# Substitutions in a nanobody directed at a DUF4258 protein

The target is a DUF4258 domain-containing protein from Myxococcia, and the sequence used may be a single domain of it. Its site consists of an exposed strand and neighbouring helices, approached by the third complementarity-determining loop (CDR3) of a 120-residue nanobody. All structures and binding effects described here, however plausible, are computed and not measured.

Target sequence: MDVTQPLKPPDARRLIGAILATGLVLLSDHAVKEMEKDDLDMGDALNVLRAGIVREPEWENGEWRYHVETPRMTFVIALESEATLVIVTAWRKKP

Starting nanobody: EVQLAESGGGLVEPGGSLRLSCAASGRSLRAVLMGWGRQAPGKQRELVATIDDDGSTYYVDSVKGRFTISRDNAKNTVYLQMNSLKPEDTAVYYCNAHFPLGPNVEYESWGQGTQVTVSS

A model of the two together, with the target as the first chain:
């Protein structure tokens, strides 16, 4: 699977699940700051990435990024390889 | 919170050598991976070399045989010995470290960078 190309949501959903099971999740400096602002932790991140809805990819800052969300939270990730994803940012949604 | 501080950059002639150092501070946790990336003007940052906590190393092809990465766990410091420097090695060199946060989850941190310029 070529992660340099945008993945359709079902393919991205499948790859995220595989990475969570046997791959590597990297947490960036920016993501830590954004999660702290909204009182989000790694438990929230893993729950959303595991069970959330994956939206269409968006090109941002020179890479494809994926919004993964529940009604209450959004996590934005980049798929760095078939085995590694980076959490880029996150926030709580407004009611 | 982890801070990474690079040093050792400078101006050197082609064929010369430099040794970069990066010390991690503000942390009791050991890095599971330390390394160096570099960014030339107008280009994306690229990985140059890494070393894990058991001493296994990786180098990008363009530096193999010229650069050597090492770490001193007692000082929580990583080094990059750069020999036979070429003009194309000119870049800002950034220290990189990964710290464990949980099963298969790591925090990745980057330093502020140190300039290396190879020019006549």
């Amino acid at each position: 699977m070529d992660v340099t190309q945008p993945l359709k949501p079902p393919d991205a959903r499948r790859l995220i699940g595989a990475i969570l099971a046997t791959g590597l999740v990297l947490l960036s400096d920016h993501a830590v700051k954004e999660m702290e602002k909204d009182d989000l932790d790694m438990g929230d991140a893993l729950n959303v990435l595991r069970a959330g809805i994956v939206r269409e990819p968006e090109w941002e800052n020179g890479e494809w990024r994926y919004h993964v969300e529940t009604p209450r939270m959004t996590f934005v990730i980049a798929l760095e390889s078939e085995a590694t994803l980076v959490i880029v940012t996150a926030w709580r949604k407004k009611p | 919170e982890v801070q990474l501080a690079e040093s050792g950059g400078g101006l050197v002639e082609p064929g010369g050598s430099l040794r970069l150092s990066c010390a991690a501070s503000g942390r009791s946790l050991r890095a599971v991976l330390m390394g160096w990336g570099r960014q030339a003007p107008g280009k994306q940052r690229e990985l140059v070399a890494t070393i894990d906590d058991d001493g296994s190393t990786y180098y990008v092809d363009s530096v193999k045989g010229r650069f050597t990465i090492s770490r001193d766990n007692a000082k929580n410091t990583v080094y990059l010995q750069m020999n036979s420097l070429k003009p194309e090695d000119t870049a800002v060199y950034y220290c990189n470290a990964h710290f464990p946060l949980g099963p298969n989850v790591e925090y990745e941190s980057w330093g502020q960078g140190t300039q290396v310029t190879v020019s006549s």

Numbering is sequential along each chain, without antibody-specific conventions. Initially, binder residues N104, E106 and E108 form backbone hydrogen bonds with target V25 and L27, pairing like a β-strand. Nearby lie the target's L24 and L26 and its helical residues D29, V32 and M42. Every substitution is in the binder's CDR3, and each mutant is compared with the baseline, the best design so far.

## H98→M

Binder H98 rests against target L26. With methionine here, predicted affinity declines sharply. No reliable bound arrangement emerges, suggesting that a purely nonpolar side chain cannot replace histidine, despite the leucine neighbour.

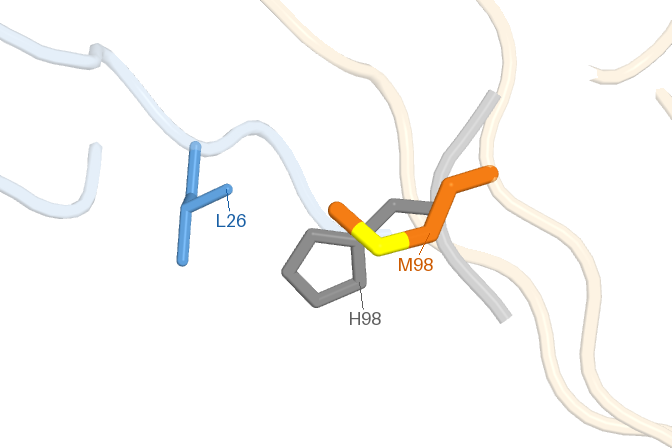
H98→M beside target L26, with the old side chain gray, the new one orange and target residues blue. These views use one predicted model apiece and draw its polar contacts as dashes; some don't hold up in repeat predictions, and the text doesn't count them.

## Y107→F

Binder Y107 lies against target D29 and V32 and hydrogen-bonds to D29. When it becomes phenylalanine, no net effect on binding is predicted, and the baseline stands. The ring keeps both neighbours without the hydrogen bond, so the hydroxyl appears dispensable.

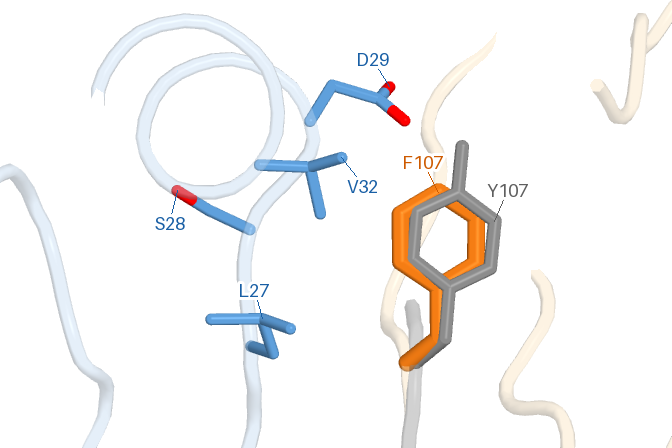
Y107→F with target L27, S28, D29 and V32.

## Y107→M + S109→K

Alongside Y107, binder S109 only grazes target D29. Introducing methionine and lysine is expected to lower binding. K109 forms a salt bridge with D29, while M107 touches only V32. The new bridge may not compensate for the missing ring, although the effects cannot be separated.

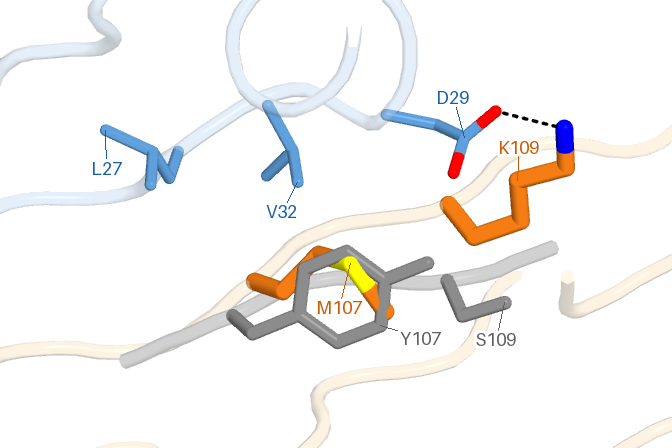
Y107→M + S109→K with target L27, D29 and V32.

## E106→T

Binder E106 contacts target L24 and pairs through its backbone with V25 and L27. Threonine brings a steep decline in predicted affinity. The complex cannot be modelled with confidence; perhaps a short, branched side chain covers L24 poorly.

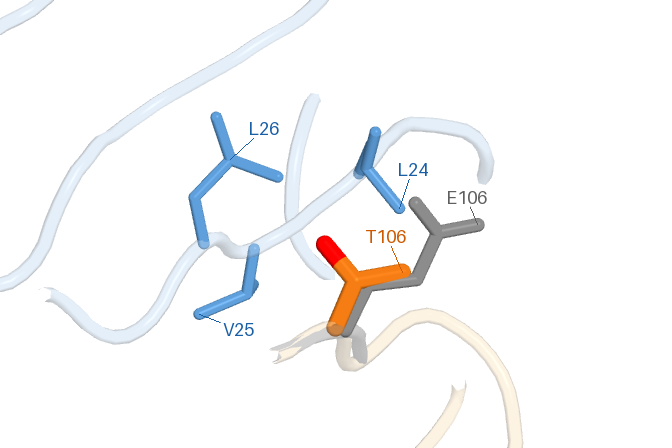
E106→T with target L24, V25 and L26.

## E106→F + Y107→R

Here the binder changes at both the glutamate touching target L24 and the tyrosine touching D29 and V32. Enhanced binding is predicted, and this mutant becomes the baseline.

F106 keeps the backbone pairing and covers both L24 and L26. R107 forms a salt bridge with D29 while still contacting V32, and binder V105 gains contact with target V25. A nonpolar ring plausibly suits the leucines, and arginine offers both a charged tip for the aspartate and a hydrocarbon stem for the valine. Neither substitution can be credited alone.

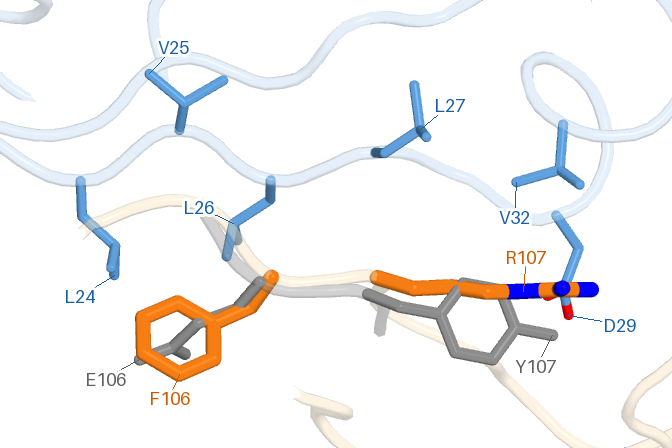
E106→F + Y107→R with target L24 to L27, D29 and V32.

## F106→K + R107→F

Binder F106 covers the target leucines, and R107 pairs with D29. Introducing lysine and phenylalanine is expected to weaken binding greatly. No dependable complex results. Phenylalanine at 107 was tolerated earlier, casting suspicion on lysine beside the leucines, but the salt bridge is also removed.

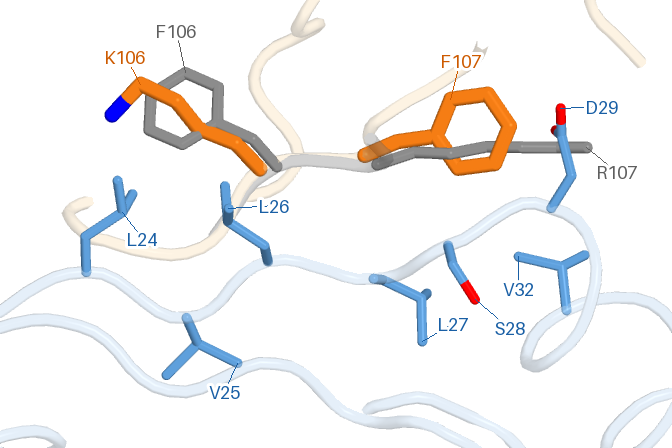
F106→K + R107→F with target L24 to D29 and V32.

## N104→S + S109→F

In the baseline, binder N104 pairs with target V25 and also hydrogen-bonds to the backbone of L20 and G23, while S109 hydrogen-bonds to D29. Predicted affinity falls far below the baseline with these substitutions. The binder's placement is uncertain, but serine has less reach than asparagine, and phenylalanine cannot donate a side-chain hydrogen bond; either could matter.

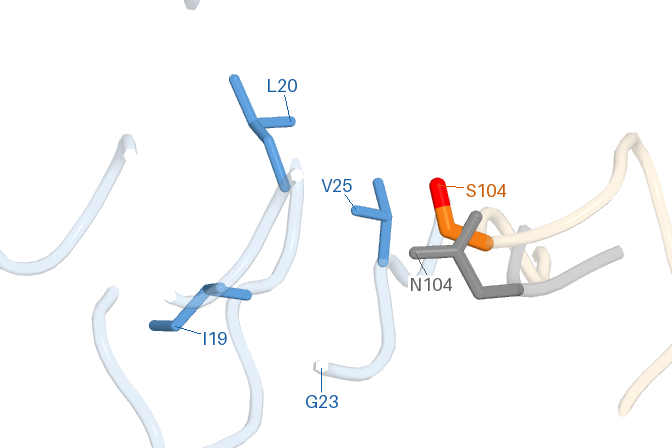
N104→S, laid onto the baseline's pose, with target I19, L20, G23 and V25.

## V105→Y + R107→G

Binder V105 sits against target V25 and M42, and R107 spans D29 and V32. Their replacement is predicted to impair binding severely, and yields no credible pose. Tyrosine may crowd the valine's niche, while glycine removes the side chain entirely and may loosen the strand.

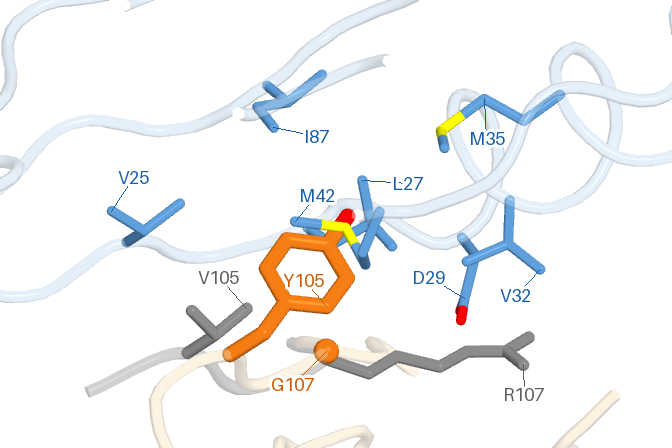
V105→Y + R107→G, laid onto the baseline's pose, with target residues including V25, D29, V32 and M42.

## R107→S + S109→N

Binder R107 and S109 both engage target D29. Introducing serine and asparagine is expected to reduce binding drastically. The bound geometry is unresolved, although serine is probably too short to span D29 and V32, and neither new residue offers a positive charge.

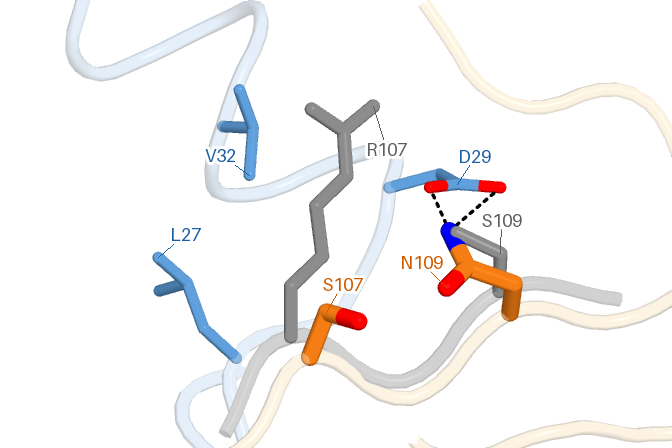
R107→S + S109→N with target L27, D29 and V32.

## N104→V + R107→I

Binder N104 bonds to the target backbone, and R107 to D29. With branched nonpolar residues at both positions, predicted affinity drops steeply. No trustworthy pose is found; the loss of polar side chains is a possible cause.

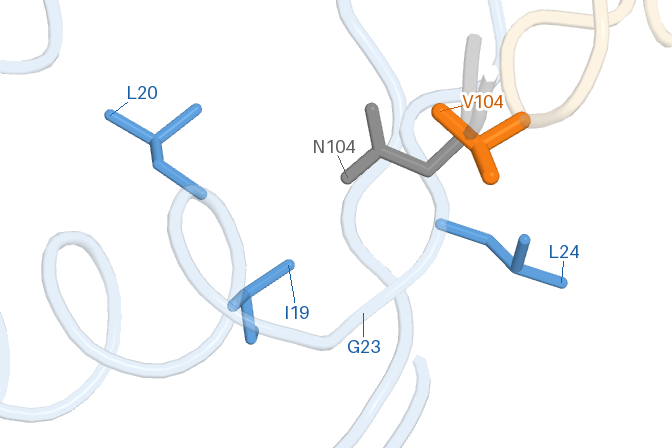
N104→V with target I19, L20, G23 and L24.

## F106→W + S109→T

Binder F106 lies on target L24 and L26, and S109 bonds to D29. Enlarging both is predicted to impair binding. W106 keeps the leucine contacts and T109 keeps the hydrogen bond while pressing against D29, but binder E108 loses contact with L26. Added bulk may displace this part of the loop.

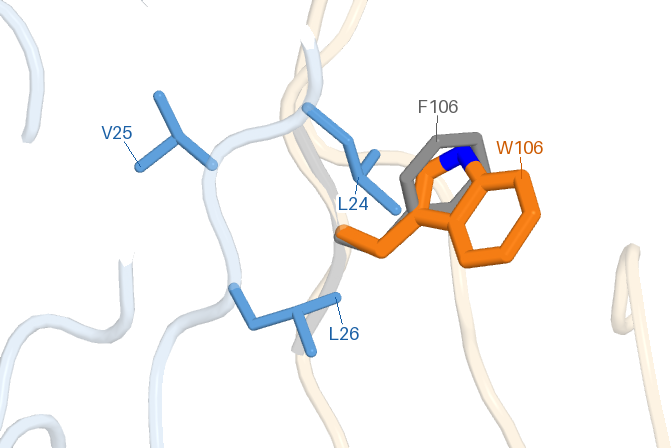
F106→W with target L24, V25 and L26.

## N104→W + E108→L

Binder N104 pairs with target V25, while E108 pairs with L27 and touches L26. Introducing tryptophan and leucine is expected to lower binding sharply. With no convincing complex to inspect, crowding by tryptophan is only a conjecture, and leucine's part is unknown.

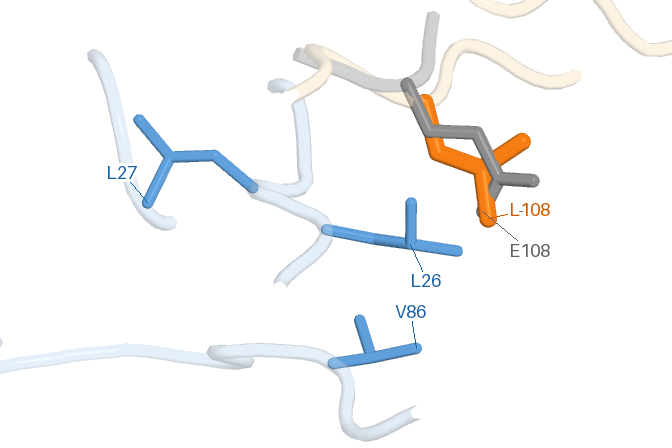
E108→L with target L26, L27 and V86.

## H98→R

Binder H98 still rests on target L26. With arginine, predicted affinity improves, giving a new baseline. R98 retains the leucine contact and adds a salt bridge to target E80. This lone substitution suggests that the position benefits from length ending in a positive charge, which methionine lacks.

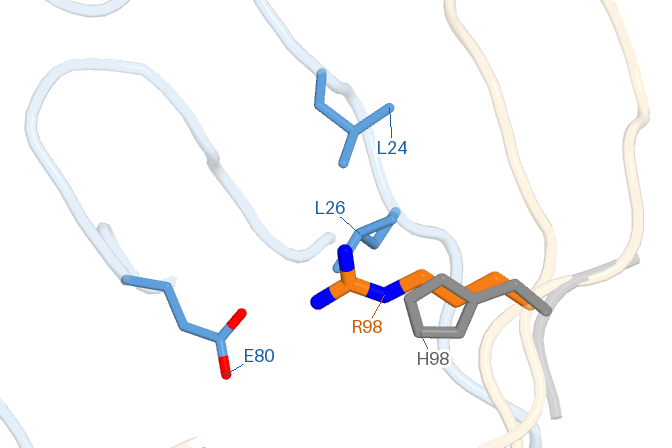
H98→R with target L24, L26 and E80.

## E108→G

Binder E108 touches target L26 and pairs with L27, but lies near the like charge of E80. Reducing it to glycine impairs predicted binding. The backbone bond survives and framework Q44 gains a hydrogen bond to the backbone of target L79, yet the L26 contact disappears. Packing and strand rigidity probably outweigh relief of the repulsion.

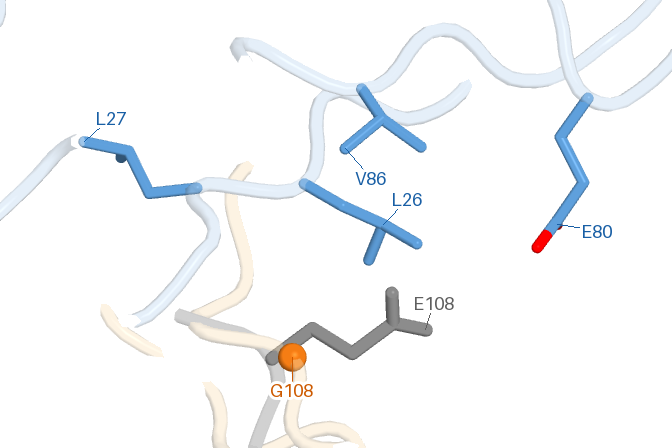
E108→G with target L26, L27, E80 and V86.

## G102→M + F106→M

Binder G102 makes no lasting target contact, whereas F106 covers L24 and L26. Introducing methionine at both is expected to raise binding, and the mutant becomes the baseline.

M102 reaches target M42. M106 keeps L24 and the backbone pairing but gives up L26, and binder N104 loses its bonds to L20 and G23, which therefore seem inessential. The new nonpolar contact may outweigh these losses, though neither methionine is tested alone.

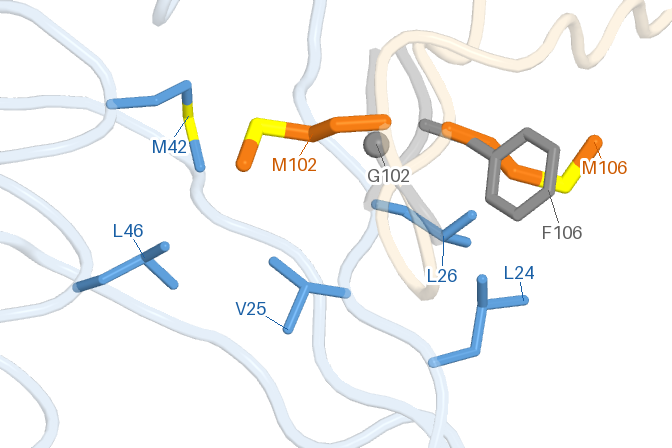
G102→M + F106→M with target L24, V25, L26, M42 and L46.

## L101→K

Binder L101 packs against target L27. Lysine here brings a decline in predicted affinity. K101 still touches L27, so the contacts alone do not explain the result; placing a charge on a nonpolar surface may be costly.

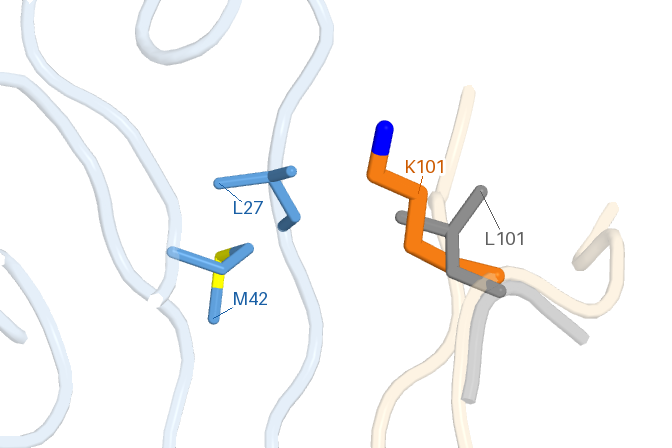
L101→K with target L27 and M42.

## The resulting design

The best design carries H98→R + G102→M + E106→M + Y107→R. Its predicted binding is far better than that of the starting nanobody, and its modelled interface, which also places framework Q44 against target E63, is moderately confident.

Final nanobody: EVQLAESGGGLVEPGGSLRLSCAASGRSLRAVLMGWGRQAPGKQRELVATIDDDGSTYYVDSVKGRFTISRDNAKNTVYLQMNSLKPEDTAVYYCNARFPLMPNVMRESWGQGTQVTVSS

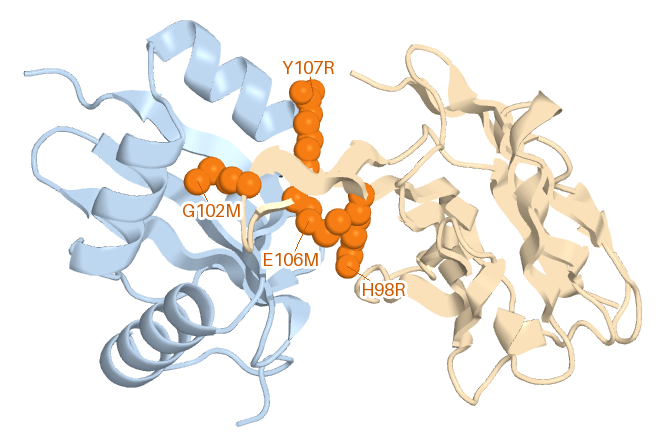
The final complex, with the target pale blue, the binder pale orange and side chains differing from the start as orange spheres.

## What the target asks of a binder

The predictions favor a CDR3 whose backbone at 104, 106 and 108 pairs with target V25 and L27. Around this strand they favor nonpolar packing: leucine at 101 against L27, methionine at 102 and valine at 105 against M42, and methionine or phenylalanine at 106 against L24. Arginines at 98 and 107 each combine packing with a salt bridge, to E80 and D29 respectively, while serine at 109 also bonds to D29.

They disfavor methionine at 98, lysine at 101, threonine at 106 and glycine at 108. Evidence from paired substitutions, which is less certain, also argues against replacing N104, V105 or S109, against lysine or tryptophan at 106, and against short side chains at 107.